Nanobody design against an ATPase epsilon subunit

The target is the F-type H+-transporting ATPase subunit epsilon from Peptostreptococcus.

Target sequence: MFKLKVVTPHKTFYDEIAEMVIFKTIVGDRAILRGHVPIVTGIKEGKLKIKKDGKFMYAEIGNGFVTVDPNSETVIVTERAEWGAEE

Starting nanobody, numbered sequentially along the chain: QVQLVESGGGSVQAGGSLRLSCAASGKLRNFYSVGWFRQAPGKEREGVAALQVFLGKTYYADSVKGRFTVSLDNAKNTVYLQMNSLKPEDTALYYCAAFRTGGSDLFKEERYDYWGQGTQVTVSA

Predicted starting complex, target first:
Amino acid sequence: MFKLKVVTPHKTFYDEIAEMVIFKTIVGDRAILRGHVPIVTGIKEGKLKIKKDGKFMYAEIGNGFVTVDPNSETVIVTERAEWGAEE
Amino acid sequence: QVQLVESGGGSVQAGGSLRLSCAASGKLRNFYSVGWFRQAPGKEREGVAALQVFLGKTYYADSVKGRFTVSLDNAKNTVYLQMNSLKPEDTALYYCAAFRTGGSDLFKEERYDYWGQGTQVTVSA
Repeated sequence: MFKLKVVTPHKTFYDEIAEMVIFKTIVGDRAILRGHVPIVTGIKEGKLKIKKDGKFMYAEIGNGFVTVDPNSETVIVTERAEWGAEE
Repeated sequence: QVQLVESGGGSVQAGGSLRLSCAASGKLRNFYSVGWFRQAPGKEREGVAALQVFLGKTYYADSVKGRFTVSLDNAKNTVYLQMNSLKPEDTALYYCAAFRTGGSDLFKEERYDYWGQGTQVTVSA
């Protein structure tokens, strides 16, 4: 598990432990789990998937970027974020 | 422009039961959690129960644990608070609240973006 924060210009959307987060990039989907190498990369608008307590939660997010630090702490900065259904 | 509407309040004798309802004008799956808060006369508003919408995880204040149950009916887009074994100290104005931000502290009042007008619960000795 690792700490995940998802922020928008208006508020923090998510600030909690996660088992996995999946987001879209211009070259395809990327998953972050504990132990992922440090990275800074862009996020393409679309579905965000967050796994916690063995279940996925789904959100729609805008364009943005993600940072993963050496401790796997992950921050997503995005234009917007709303909870939604799996599509 | 999400609206929350509470119902089910009223007067009951100690030991009785009431079920509060909170109907949302928007889909409940657009929220991270829904919570119930209460304010007794002369006291600060306090968290009573909360439900994490996606995971179904429930949380209770120590003062109501074992007596109150929060639940979600997705078909009716409604959250319920079942209050059993009511005591005079449960007398308060009960509010339904919802917020969209994911996080672990579901009783932190300032996190809640949407509030109902409240429904009165009165428990007589």

All structures and binding effects here are computer predictions, not measurements.

1. Problem: The starting nanobody, our first template, has no reliable pose, so its CDR2 residues Phe54 and Leu55 have no assignable contacts. Would F54N/L55N be predicted to disrupt binding? Solution: Yes, the candidate fares worse. Two hydrophobic side chains become small amides, but it too lacks a dependable pose, leaving the decline unexplained.

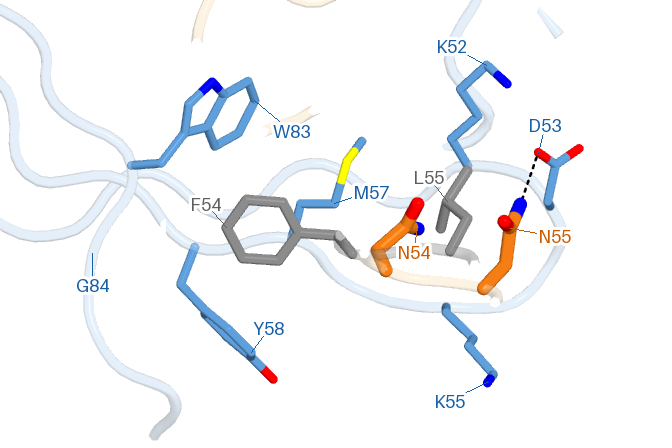
F54N/L55N near target Lys55, Met57 and Trp83, with old side chains gray, new ones orange and target residues blue. Each close-up shows one of several predicted models, with close polar atoms joined by dashes; the text counts only contacts that most of the models share.

2. Problem: The template's CDR3 residues Gly102 and Ser104 also lack known partners. What would you expect G102S/S104K to do to binding strength? Solution: Probably weaken it. The loop gives up a flexible glycine and gains a positive charge, but no credible pose emerges to show which matters.

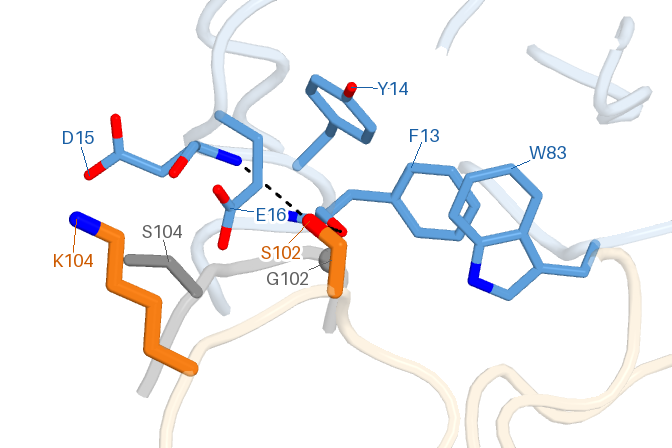
G102S/S104K with target Phe13, Tyr14, Asp15 and Glu16.

3. Problem: Binder Arg29 in CDR1, Leu55 in CDR2 and Thr101 in CDR3 have no established contacts. Does R29S/L55P/T101V make a better predicted binder? Solution: No, a worse one. Its placement remains uncertain, so contacts offer no explanation, and the template stays.

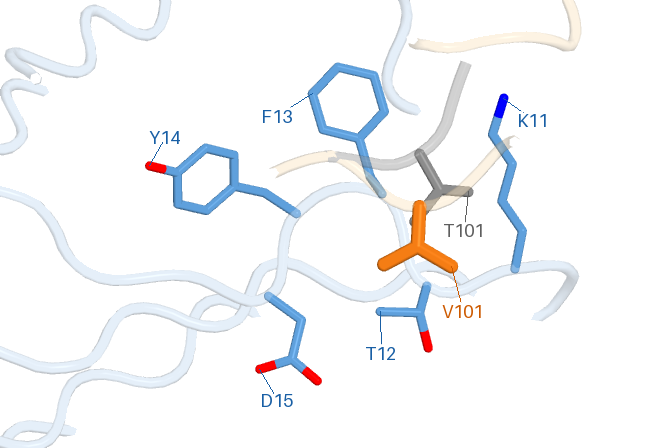
T101V beside target residues Lys11 through Asp15.

4. Problem: Binder Phe54, Arg100 and Thr101 are likewise without defined partners. Can F54Q/R100E/T101S be regarded as beneficial in the model? Solution: Yes, greatly, and this candidate becomes the template. A well-defined pose appears. Gln54 rests against target Met57 and hydrogen-bonds to the backbone of target Tyr58. Glu100 forms a salt bridge with target Lys11, and its backbone hydrogen-bonds to target Trp83. Ser101 bonds to the backbone of target Thr12 and leans on target Phe13. The charge reversal plausibly helps, since arginine would repel Lys11, but the three substitutions share the credit.

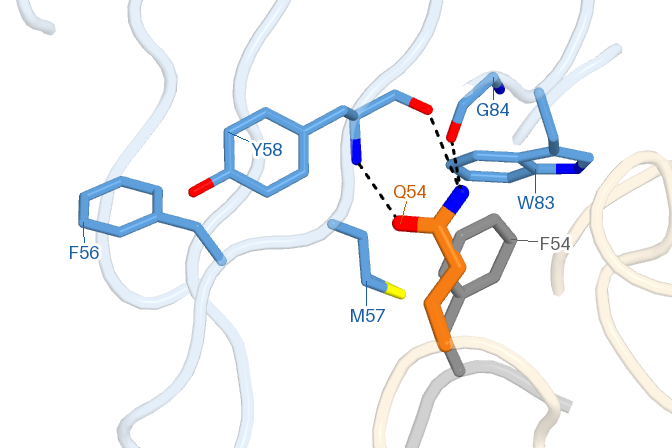
F54Q with target Met57, Tyr58 and Trp83.

5. Problem: In the new template's CDR3, Phe99 makes no lasting target contact and Ser104 only grazes target Asp15 and Glu16. Would F99V/S104T be expected to disrupt binding? Solution: No, it enhances predicted binding, and both substitutions enter the template. Val99 and Thr104 touch no more than their predecessors, and binder Ser101 stops packing against target Phe13, so contacts do not explain the gain. Both new residues are beta-branched and might favor a useful loop shape.

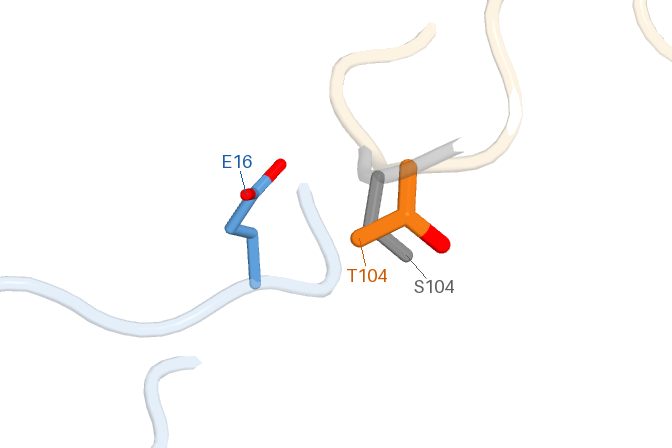
S104T next to target Glu16.

6. Problem: In CDR1, Phe31 brushes target Trp83, while Tyr32 packs against target Tyr14, Met57 and Trp83. Binder Ser101 bonds to the backbone of target Thr12. What should F31Y/Y32D/S101R do to predicted binding? Solution: Weaken it sharply. The pose is no longer reliable. Aspartate is a poor substitute for a ring among hydrophobic neighbors, and arginine may be too large for serine's place; either could be responsible.

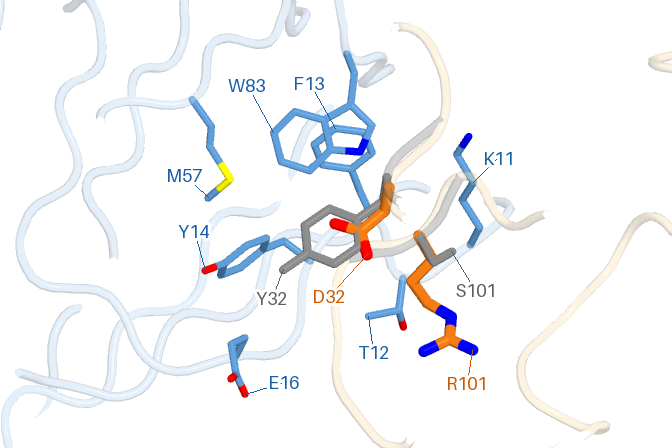
Y32D and S101R with target Thr12, Tyr14, Met57 and Trp83.

7. Problem: Binder Gln54 now lies against target Met57 and Trp83, binder Lys57 forms a salt bridge with target Asp53, and binder Gly102 makes backbone-to-backbone hydrogen bonds with target Phe13 and Asp15. Does Q54Y/K57E/G102D improve the modelled binder? Solution: No, it is far worse, with no trustworthy pose. Glu57 would face a like charge at target Asp53, and Asp102 would bring another near target Asp15. Repulsion is plausible, though the bulk of Tyr54 may contribute.

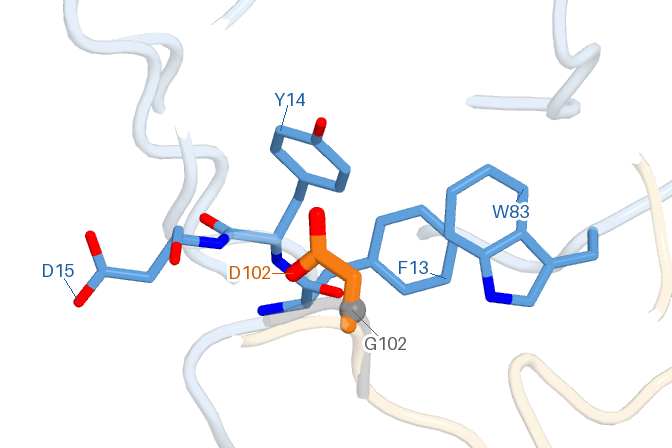
G102D, overlaid on the earlier design's pose, with target Phe13, Tyr14 and Asp15.

8. Problem: Binder Tyr32 sits against target Tyr14, Met57 and Trp83, and binder Leu55 against target Lys52, Lys55 and Met57. Is Y32W/L55N predicted to benefit engagement? Solution: No, it is strongly detrimental. Trp32 keeps all three partners. Asn55 still touches target Lys55 and bonds to it through its own backbone, but loses target Lys52 and Met57. Leucine probably suits the greasy methionine and lysine stems better, although a cost from the larger ring at 32 cannot be excluded.

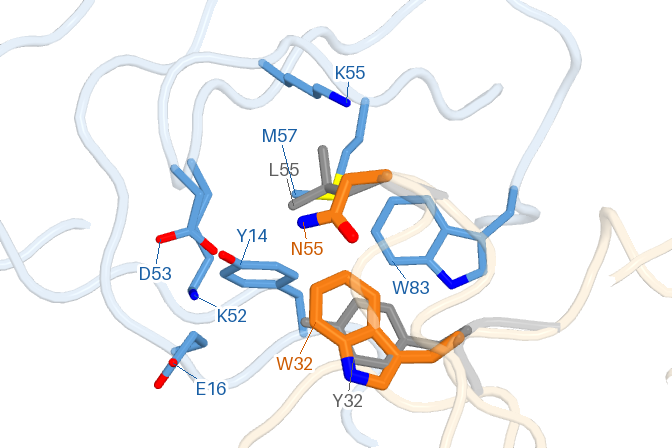
Y32W/L55N with target Tyr14, Lys52, Lys55, Met57 and Trp83.

9. Problem: Binder Phe31 skims target Trp83, while Tyr32 and Leu55 both pack on target Met57 and its neighbors. Would F31Y/Y32G/L55V disrupt modelled binding? Solution: Yes, severely, and the candidate cannot be placed with confidence. Glycine removes the ring altogether and valine has less reach than leucine, so lost packing is a likely cause.

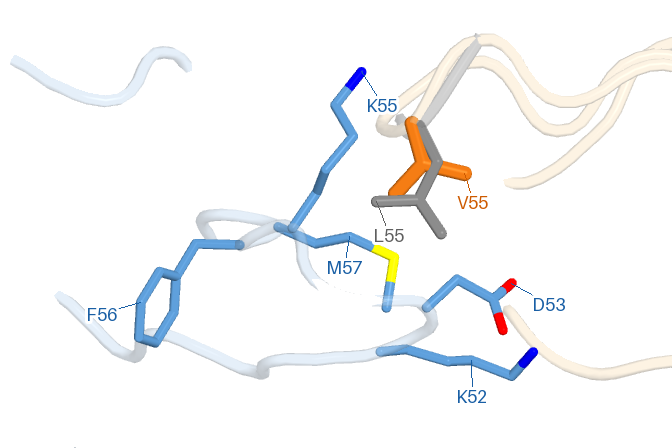
L55V, superimposed on the earlier design's pose, with target Lys52, Lys55 and Met57.

10. Problem: Binder Arg29 lightly touches target Trp83 and Gly84. Binder Gly102 pairs with the backbone of target Phe13 and Asp15, which Gly103 grazes along with target Glu16. What would you expect from R29G/G102S/G103F? Solution: Much weaker predicted binding, despite new contacts. Gly29 still brushes target Trp83. Ser102 keeps the Phe13 backbone bond, reaches the Asp15 backbone through its side chain instead, and packs on target Tyr14 and Glu16. The Phe103 backbone and binder Tyr32 both bond to Glu16, but Tyr32 leaves target Met57. The added contacts may not repay the altered backbone pairing and lost packing.

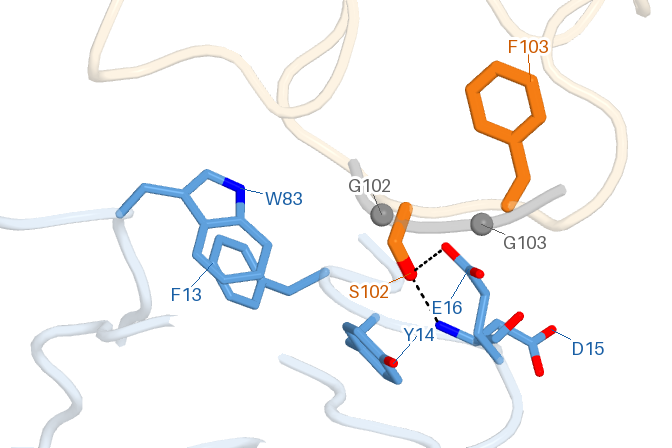
G102S/G103F alongside target residues Phe13 through Glu16.

11. Problem: Binder Gln52 in CDR2 only just reaches target Met57, and Thr104 skims target Asp15 and Glu16. Does Q52A/T104S make a better predicted binder? Solution: No, it is about the same, and the template stays. Ala52 has no persistent contact, Ser104 touches as lightly as threonine, and binder Leu55 no longer packs on target Lys55. Both positions seem peripheral. This hints that Val99 mattered more in candidate 5, though neither comparison isolates it.

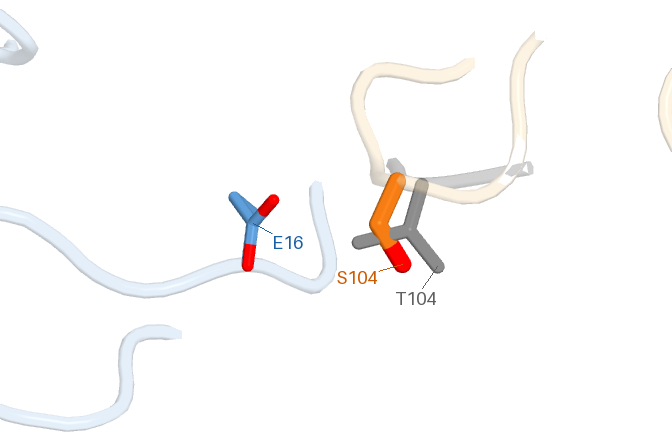
T104S beside target Glu16.

12. Problem: Binder Tyr32 packs on target Tyr14, Met57 and Trp83, Gln52 grazes target Met57, and Gly102 pairs with the target backbone. Can Y32F/Q52M/G102L be considered beneficial in the model? Solution: No, it is highly detrimental, and no clear pose survives. Phenylalanine preserves the ring and position 52 seems tolerant, so suspicion falls on leucine crowding the backbone pairing. The missing tyrosine hydroxyl could also matter.

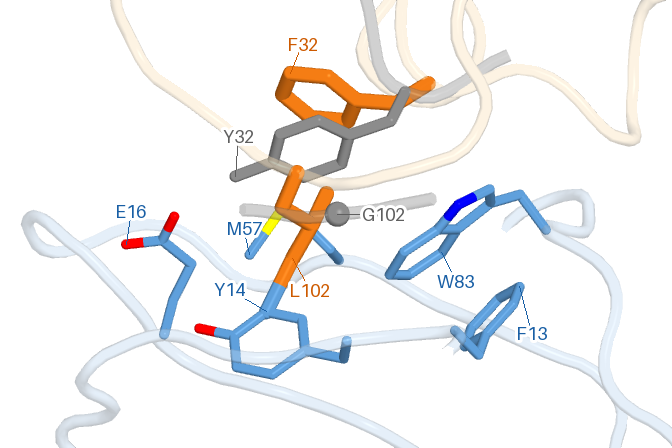
Y32F and G102L with target Phe13, Tyr14, Met57 and Trp83.

13. Problem: Binder Asn30 and Phe31 make glancing contact with target Trp83, and Gly102 bonds to target Phe13 and Asp15. Would N30Q/F31Q/G102A be predicted to disrupt binding? Solution: Yes, badly, leaving the pose uncertain. Even a methyl group at 102 may disturb a conformation that glycine adopts easily, or Phe31 may help shape CDR1 despite touching little.

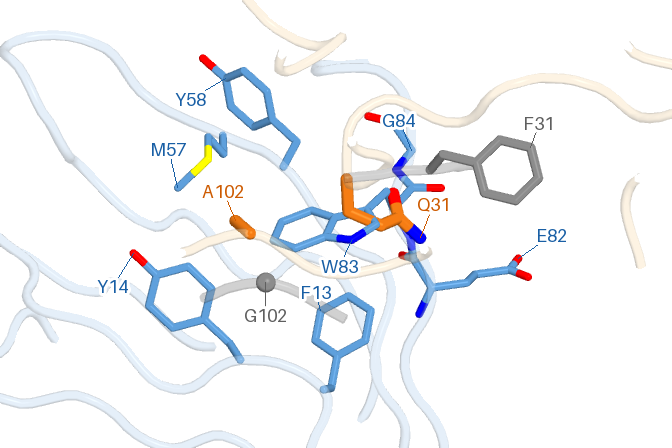
F31Q and G102A, laid over the earlier design's pose, with target Phe13, Tyr14 and Trp83.

14. Problem: Binder Gly102 pairs with the target strand at Phe13 and Asp15, and Gly103 brushes target Asp15 and Glu16. What is G102F/G103I likely to do to binding? Solution: Weaken it greatly, by prediction. No convincing pose is found. With only these two glycines changed, at least one appears important, probably for the flexibility or close approach it allows.

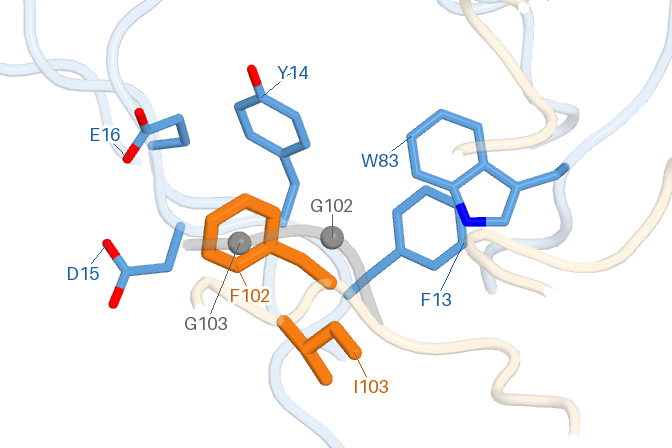
G102F/G103I with target Phe13, Tyr14, Asp15 and Glu16.

15. Problem: Binder Phe31 borders target Trp83, Tyr32 packs on that same residue plus target Tyr14 and Met57, and Gly102 bonds to the target backbone. Does F31W/Y32V/G102A improve predicted binding? Solution: No, it is much worse, and the pose becomes doubtful. Valine probably cannot span tyrosine's three partners, but the other substitutions may share the blame.

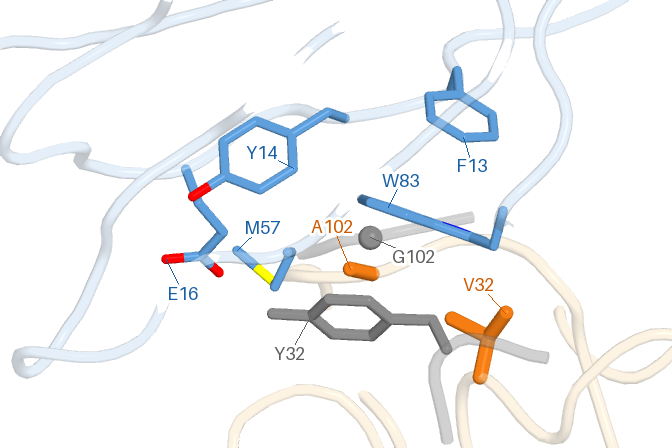
Y32V and G102A with target Phe13, Tyr14, Met57 and Trp83.

16. Problem: Binder Phe31 has slight contact with target Trp83, and Tyr32 nestles against target Tyr14, Met57 and Trp83. Can F31L/Y32D be expected to benefit engagement? Solution: No, it is very detrimental and yields no dependable pose. CDR3 is unchanged, so altering these two CDR1 residues is enough. A charge replacing the well-packed Tyr32 is the likelier cause.

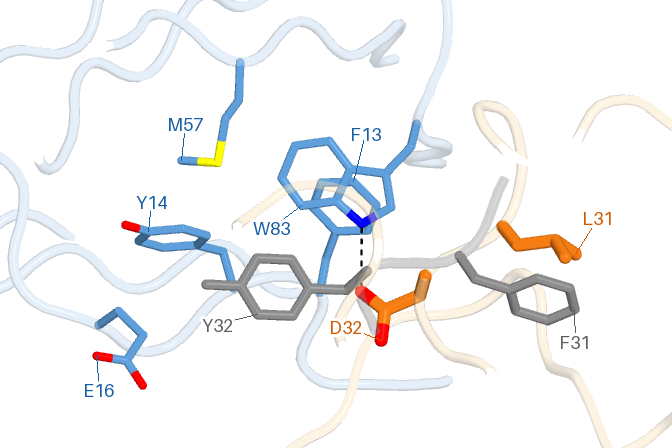
F31L/Y32D with target Tyr14, Met57 and Trp83.

The best design is candidate 5, carrying F54Q/F99V/R100E/T101S/S104T. It has a confidently modelled interface and is predicted to bind far better than the start.

Final sequence: QVQLVESGGGSVQAGGSLRLSCAASGKLRNFYSVGWFRQAPGKEREGVAALQVQLGKTYYADSVKGRFTVSLDNAKNTVYLQMNSLKPEDTALYYCAAVESGGTDLFKEERYDYWGQGTQVTVSA

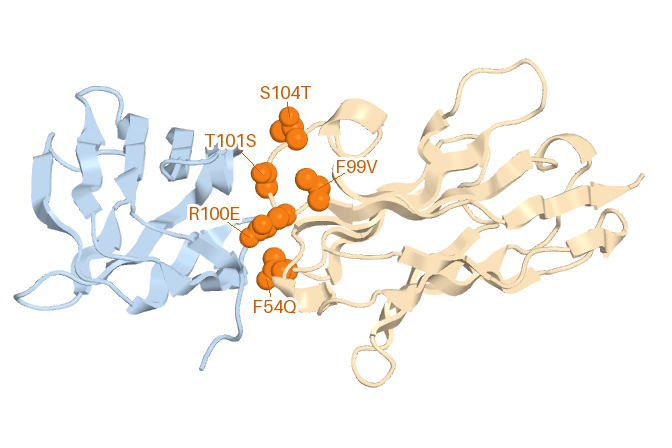
The final complex, with the target pale blue, the binder pale orange and side chains that differ from the start as orange spheres.

The predictions favor a binder whose CDR3 runs closely along the target strand from Lys11 to Asp15. That calls for an acidic Glu100 opposite target Lys11, a small hydrogen-bonding Ser101 at target Thr12, and Gly102 pairing with the backbone of target Phe13 and Asp15. They also favor covering target Tyr14, Met57 and Trp83 with the aromatic Tyr32, supported by Gln54 on target Met57 and Trp83 and the hydrophobic Leu55 on target Lys52, Lys55 and Met57. A positive Lys57 on the binder complements target Asp53. Val99 is worth keeping, while binder positions 52 and 104 appear to tolerate smaller side chains.

The predictions argue against adding side chains at binder 102 and 103, replacing Tyr32, shortening Leu55 or making it polar, and placing like charges opposite target Lys11 or Asp53. Every candidate changes several residues at once, so these preferences for individual positions remain inferences.